The target is a 4Fe-4S dicluster domain-containing protein from Comamonadaceae.

Target sequence: MPDHLSKRTAVLPVIARNLCTGCGWCVAACPDHLLVLEVDGQRRKAAELPRPELCPGCGKCLPVCNFRAIRLVKRSAQVPAGGP

Starting minibinder sequence: GPSHNYQRLILRKFKDKNGKEYTMKILAHYDPYEPGILIIAFQLIDKNGNVLISHRIQLDLNKSEIKSIDDVDKIVEKAREIVKKELGLDLVQ

Computed backbone of the complex, before any changes:
């Protein structure tokens, strides 16, 4: 069925929370607005992908991360938030 | 890559008082969503590659001593202050 449009790739971005500085560039680069930078009170924490099932896996977030906090990993159908 | 907002990547090497070595990696950039906001995002990395702290500082350019991404020494000093406060490390060059 062509409605499984081949825009989806086999990969999802996973953010290593301890490496992420919270700079925000990956959020700005996401064309589908799926990455968020939430705060834990006053300051933004690590970037997150709360709805990984909606991500097409385009990878545009990876090259804008200057801290190497993002890796592309193979999809899991059972990962509802931000990857392993 | 380059953005429509100017950014500056700063690398600095430091030692603590015991001679242990660290690298600080700083990305200073203007917030792509809110004009007049400077973001200073940094990691402190030990000799083995372990990231000891990842931190973000957000400054209003109108209210800060730091007025641009070109204020490199002030940006580095702000990050050093956070490291001292959070980790108890006095970083020297």
């Amino acid at each position: 069925m062509p409605d499984h449009l081949s825009k989806r790739t086999a990969v999802l971005p996973v953010i290593a929370r301890n490496l992420c500085t919270g700079c925000g560039w990956c959020v700005a680069a996401c064309p589908d607005h799926l990455l968020v930078l939430e705060v834990d009170g006053q300051r933004r924490k690590a970037a997150e992908l709360p709805r990984p099932e909606l991500c097409p896996g385009c990878g545009k977030c990876l090259p804008v991360c200057n801290f190497r906090a993002i890796r592309l990993v193979k999809r899991s159908a059972q990962v509802p938030a931000g990857g392993p | 890559g380059p953005s429509h907002n100017y950014q500056r990547l700063i690398l600095r090497k430091f030692k603590d008082k015991n001679g242990k070595e660290y690298t600080m990696k700083i990305l200073a950039h203007y917030d792509p969503y809110e004009p007049g906001i400077l973001i200073i995002a940094f990691q402190l990395i030990d000799k083995n590659g372990n990231v000891l702290i990842s931190h973000r500082i957000q400054l209003d350019l109108n209210k800060s001593e730091i007025k641009s991404i070109d204020d490199v020494d002030k940006i580095v000093e702000k990050a050093r202050e956070i490291v001292k406060k959070e980790l108890g490390l006095d970083l020297v060059q």

All structures and outcomes here are computed predictions, and none has been measured in an experiment.

## Ser54Pro

Binder Ser54, on strand 4, hydrogen-bonds to the target's Asn18 backbone and rests against Thr21. Does Ser54Pro impair binding?

No, it greatly improves predicted binding, and this mutant becomes the reference for further mutations. Proline fits against target Asn18, Leu19, Cys20 and Thr21, and the ring's broader contact probably outweighs the lost hydrogen bond.

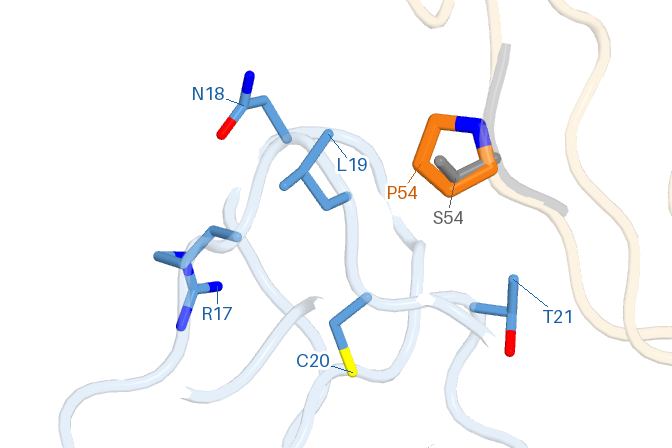
Ser54Pro, with the old side chain gray, the new one orange and target Arg17 to Thr21 blue. Here and below, any dashes link polar atoms that lie close in one sampled model; some don't hold up in repeat predictions, and the text doesn't count them.

## Gln43Leu

Binder Gln43, on strand 3, hydrogen-bonds to the target backbone at Leu19 and Phe67 and leans on Phe67. What's the likely effect of Gln43Leu?

Likely a large loss in binding, so the reference stays. No reliable bound arrangement emerges, perhaps because leucine cannot replace the amide's hydrogen bonds.

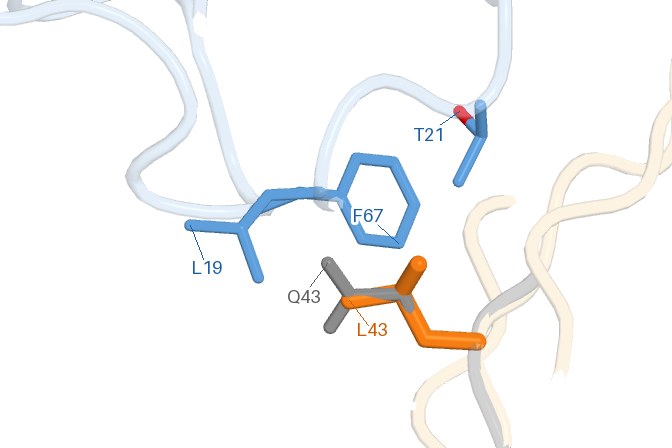
Gln43Leu beside target Leu19, Thr21 and Phe67.

## Arg8Glu + His29Trp + Ala41Thr

Binder Arg8 has no lasting target contact. His29, on strand 2, hydrogen-bonds to the target's Cys23 backbone and touches Cys23 and Trp25; Ala41, on strand 3, meets target Thr21, Cys23 and Phe67. Does Arg8Glu + His29Trp + Ala41Thr improve recognition?

No, predicted recognition worsens sharply, and the mutant is dropped. Its placement is uncertain. Larger residues at 29 and 41 may crowd target Cys23, though no mutation is tested alone.

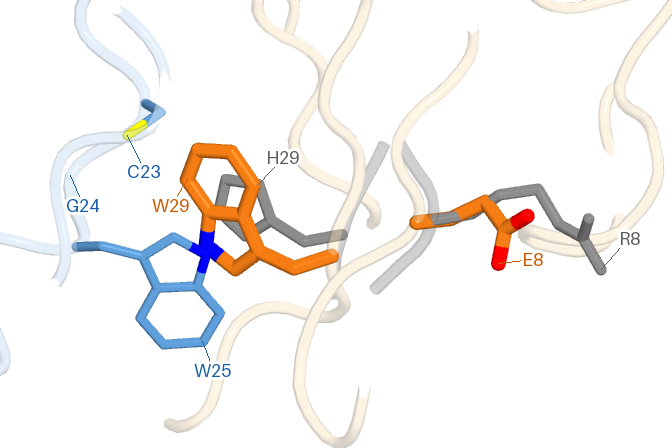
His29Trp + Arg8Glu overlaid on the reference pose, with target Cys23, Gly24 and Trp25.

## Arg56Leu

Binder Arg56, on strand 4, touches target Gly22 and hydrogen-bonds to its backbone, but lies near the similarly charged target Lys45. Does Arg56Leu impair binding?

Yes, predicted binding is impaired, and the reference stands. Leucine still touches Gly22 without the hydrogen bond. Binder Leu9 replaces Leu27 against target Asn66, and binder Pro32 and Tyr33 lose target Trp25 and Ala28. Removing the repulsion apparently does not repay these losses.

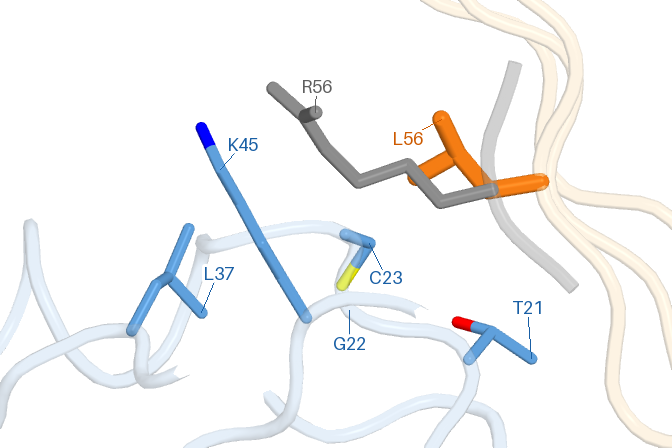
Arg56Leu with target Thr21, Gly22 and Lys45.

## His29Leu + Ala41Phe + Gln43Tyr

Binder His29 and Gln43 both hydrogen-bond to target backbone, while Ala41 nestles against target Thr21, Cys23 and Phe67. What's the likely effect of His29Leu + Ala41Phe + Gln43Tyr?

Likely a severe loss in binding, so none is kept. No convincing complex forms in the prediction. Lost hydrogen bonds and crowding by the aromatic rings could both contribute.

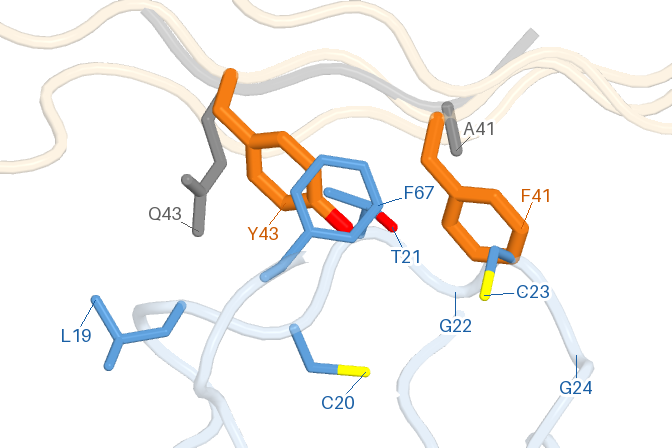
Gln43Tyr + Ala41Phe overlaid on the reference pose, with target Leu19 to Gly24 and Phe67.

## Gln43Asp

The binder's Gln43 amide bridges the backbones of target Leu19 and Phe67. Does Gln43Asp confer improved recognition?

No, predicted recognition is far worse, and glutamine stays. The mutant cannot be placed reliably. Aspartate is shorter and, when charged, donates no hydrogen bonds, suggesting that polarity alone is not enough here.

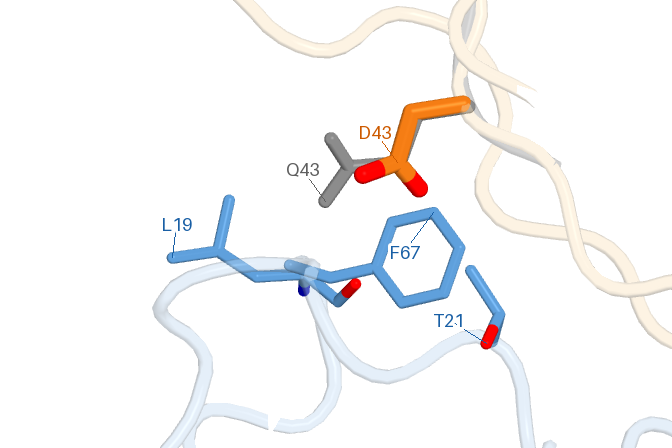
Gln43Asp overlaid on the reference pose, with target Leu19, Thr21 and Phe67.

## Ala41Val + Phe42Leu + Val51Ile

Binder Ala41 sits against target Thr21, Cys23 and Phe67. Its neighbour Phe42 only grazes Thr21 and Phe67, and binder loop residue Val51 touches target Leu19. Does Ala41Val + Phe42Leu + Val51Ile impair binding?

Yes, predicted binding is badly impaired, and the reference holds. No dependable binding mode appears. Branched valine may not fit where alanine does, but the other mutations could also be responsible.

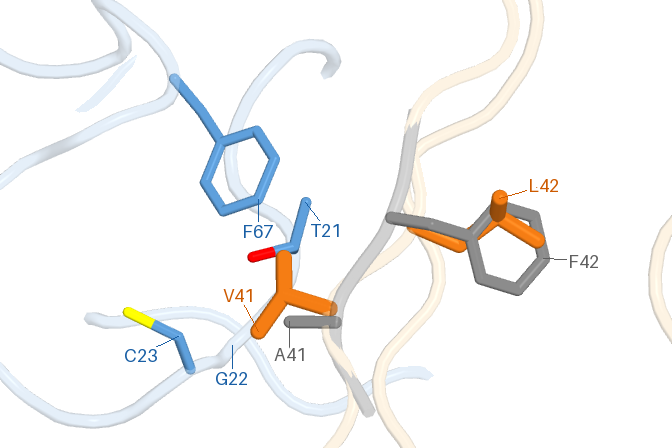
Ala41Val + Phe42Leu overlaid on the reference pose, with target Thr21, Cys23 and Phe67.

## Tyr33Phe + Arg56Ser + Glu65Asp

In the binder's loops, Tyr33 touches target Ala28 and Glu65 has no stable contact. Binder Arg56 bonds to the target's Gly22 backbone, near Lys45. What's the likely effect of Tyr33Phe + Arg56Ser + Glu65Asp?

Likely a gain in binding, and all three enter the reference. Ser56 hydrogen-bonds to the target's Thr21 backbone through both its backbone and side chain. Phe33 keeps the Ala28 contact, and Asp65 makes none. Binder Ile53 gains target Arg44, while Ala41 loses Thr21. A small, neutral side chain at 56 may allow closer approach without repulsion, although its contribution is not isolated.

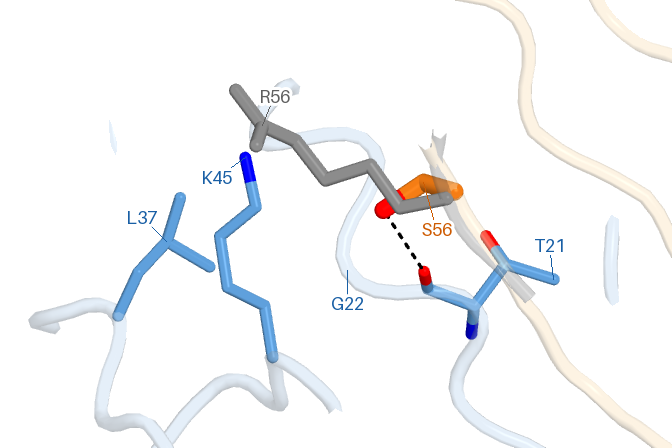
Arg56Ser with target Thr21, Gly22 and Lys45.

## Lys25Ala

Binder Lys25, on strand 2, hydrogen-bonds to the target's Asn66 backbone and lies along Phe67. Does Lys25Ala improve recognition?

No, predicted recognition worsens, so lysine stays. Alanine scarcely reaches Phe67, and binder Leu9 replaces Leu27 against Asn66. The site probably benefits from both lysine's long carbon chain and its hydrogen-bonding tip.

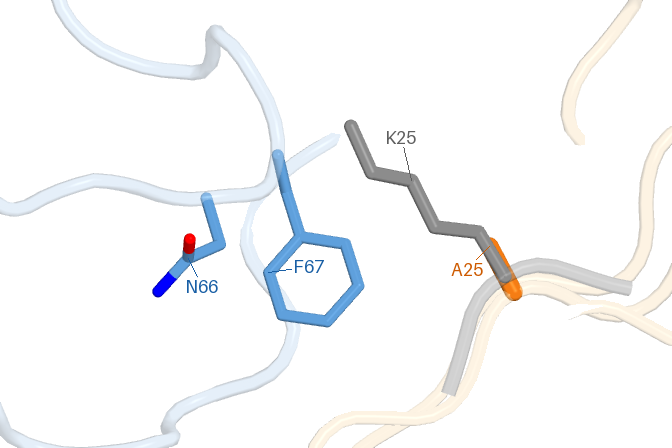
Lys25Ala beside target Asn66 and Phe67.

## Gln58Asp

Binder Gln58, on strand 4, only brushes target Lys45. Does Gln58Asp impair binding?

No; predicted binding is left about the same, and the reference is unchanged. Aspartate forms a salt bridge with Lys45, while binder Ile53 loses target Arg44. That loss, or the cost of stripping water from the charges, may cancel the benefit.

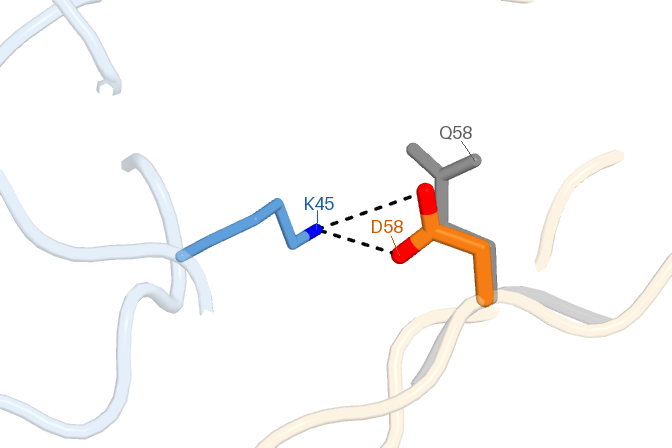
Gln58Asp beside target Lys45.

## Pro32Arg + Phe42Leu + Gln43Arg

Binder loop residue Pro32 rests on target Trp25 and Ala28. Binder Phe42 skims target Thr21 and Phe67, and Gln43 bonds to the target's Leu19 and Phe67 backbones. What's the likely effect of Pro32Arg + Phe42Leu + Gln43Arg?

Likely a large loss in binding, and the mutant is set aside. Its bound position is unresolved. Losing Gln43 could suffice, given the single mutants there, though the other changes may add to the damage.

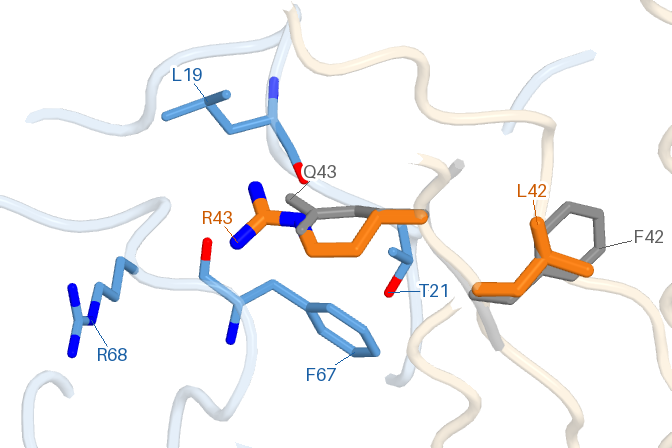
Gln43Arg + Phe42Leu overlaid on the reference pose, with target Leu19, Thr21, Phe67 and Arg68.

## Leu9Met + Gln43Leu + Gln58Ile

Binder Leu9 and Gln58 lightly touch target Asn66 and Lys45, respectively, while Gln43 bridges target Leu19 and Phe67. Does Leu9Met + Gln43Leu + Gln58Ile confer improved recognition?

No, predicted recognition worsens greatly, and the reference remains. Met9 meets Asn66, Ile58 hardly touches Lys45, and Leu43 contacts target Thr21 and Phe67 without hydrogen bonds. Binder Ser56 gains a bond to target Gly22, but Ile53 and Pro54 lose target Arg44 and Leu19. Nonpolar contact again seems a poor substitute for Gln43's bonds.

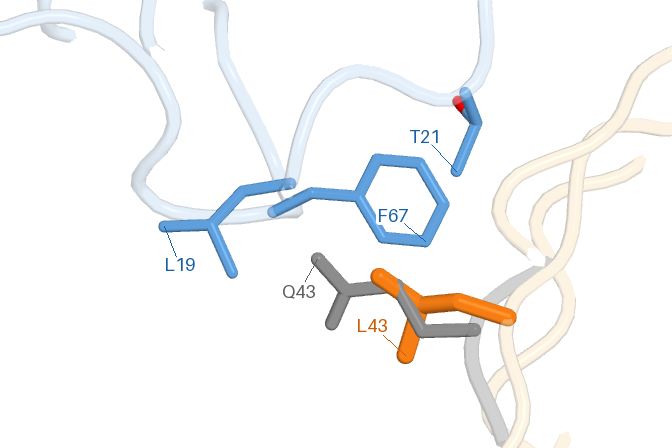
Gln43Leu among target Leu19, Thr21 and Phe67.

## Ile45Phe

Binder Ile45, on strand 3, makes no persistent target contact. Does Ile45Phe impair binding?

No, it improves predicted binding and joins the reference. Phe45 has no persistent contact either, but binder Pro54 and His55 gain target Asn18 and Arg43, and binder Ile39 replaces Ile53 against target Arg44. Direct contacts do not explain the gain; the ring may adjust how the binder's sheet sits.

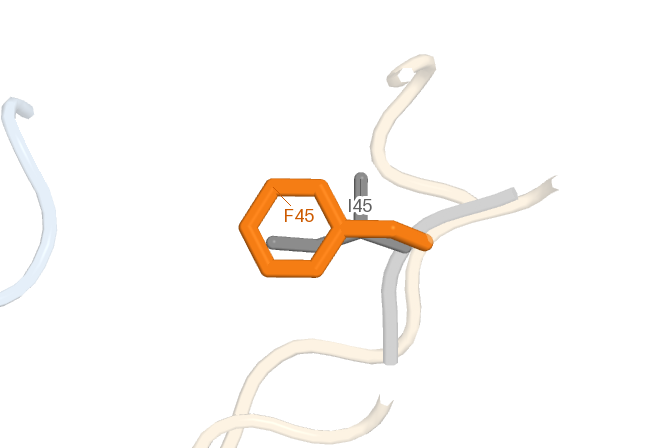
Ile45Phe, with no target residue near enough to draw.

## Tyr6Phe + His29Ala + Phe33Tyr

Binder Tyr6 grazes target Trp25. Binder His29 touches Trp25 and Cys23, bonding to the latter's backbone, and Phe33 covers target Val27 and Ala28. What's the likely effect of Tyr6Phe + His29Ala + Phe33Tyr?

Likely a steep loss in binding, so none is retained. Ala29 keeps only Trp25, Phe6 has no stable contact, and Tyr33 scarcely reaches Ala28. Binder Ala41 regains target Thr21, but contacts with target Asn66, Arg43 and Arg44 are lost. His29's missing hydrogen bond is a plausible but unproven cause.

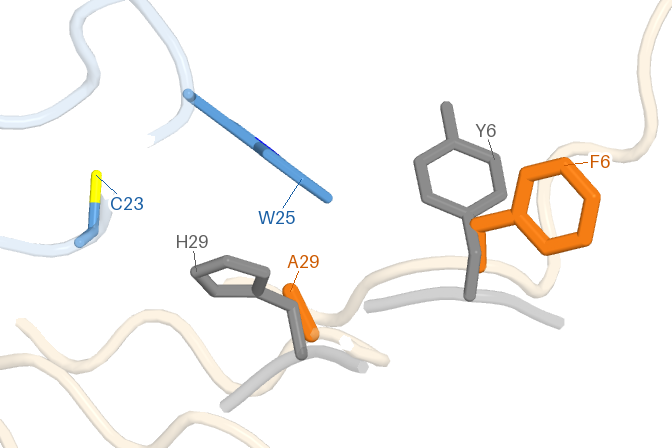
His29Ala + Tyr6Phe with target Cys23 and Trp25.

## Phe33Ser + Pro54Ser + His55Ile

Binder Phe33 contacts target Val27 and Ala28, Pro54 lies along target Asn18 to Thr21, and His55 touches and hydrogen-bonds to target Arg43. Does Phe33Ser + Pro54Ser + His55Ile improve recognition?

No, predicted recognition is much worse, and the reference stands. Ser33 loses contact, and Ile55 merely brushes Thr21. Ser54 bonds to the target's Asn18 and Leu19 backbones but covers less of that loop. Contacts with target Trp25, Val39 and Gln42 also disappear. Undoing the favorable Ser54Pro probably explains part of the loss.

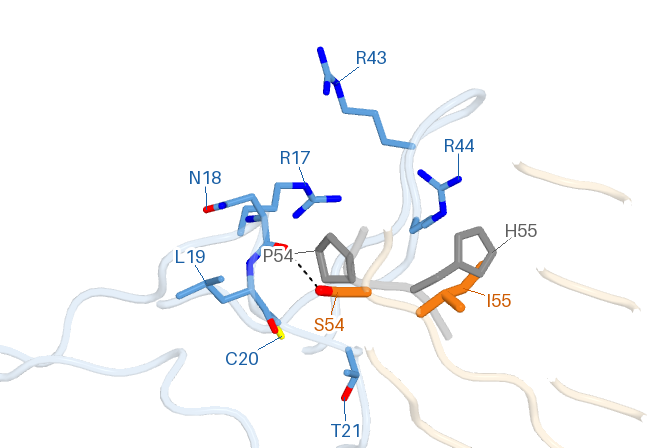
Pro54Ser + His55Ile with target Arg17 to Thr21, Arg43 and Arg44.

## Gln58Leu

Binder Gln58 now touches target Val39, Gln42 and Arg44, pairing backbones with Gln42 and hydrogen-bonding to Arg44. Does Gln58Leu impair binding?

Yes, predicted binding is impaired, so glutamine stays. Leucine keeps the backbone pairing and touches Arg44 without the hydrogen bond. Binder Ser56 loses bonds to target Thr21, Gly22 and Arg44. Gains elsewhere, including a salt bridge from binder Asp31 to Arg44, apparently cannot offset a loosened strand 4.

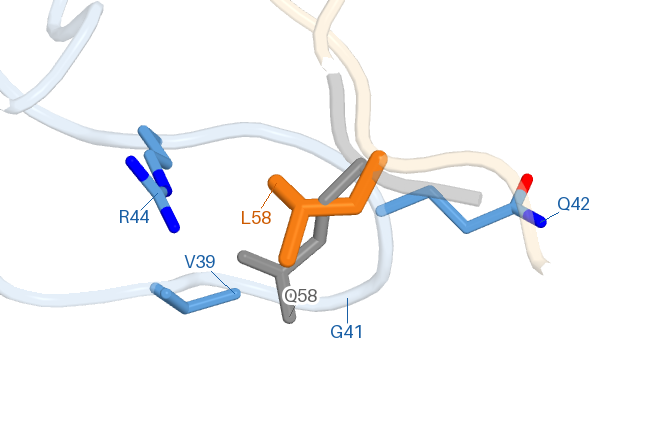
Gln58Leu with target Val39, Gln42 and Arg44.

## What the target wants

The best design carries Tyr33Phe + Ile45Phe + Ser54Pro + Arg56Ser + Glu65Asp. It has a confidently modelled interface and is predicted to bind far better than the start.

Final sequence: GPSHNYQRLILRKFKDKNGKEYTMKILAHYDPFEPGILIIAFQLFDKNGNVLIPHSIQLDLNKSDIKSIDDVDKIVEKAREIVKKELGLDLVQ

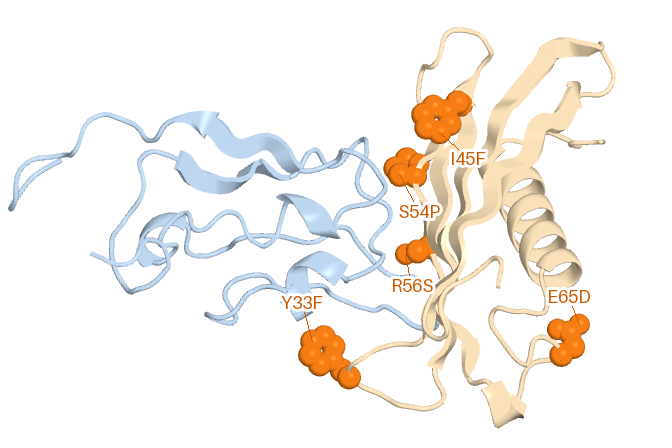
The final complex, with the target pale blue, the binder pale orange and mutated side chains as orange spheres.

The predictions favor a binder sheet that hydrogen-bonds to the backbone of the target's loops. Single mutations support glutamine at binder position 43 for target Leu19 and Phe67, proline at 54 against target Asn18 to Thr21, and lysine at 25 for target Asn66 and Phe67. They also favor phenylalanine at 45, probably indirectly, and in that background glutamine at 58 for target Gln42 and Arg44.

Combined mutations suggest, less firmly, histidine at binder position 29 for target Cys23 and Trp25, a small alanine at 41, and a small, polar serine at 56.

The predictions disfavor replacing binder Gln43, trimming Lys25 to alanine, putting leucine at 56 or 58, and possibly adding bulk at 41. A new salt bridge does not by itself ensure better predicted binding.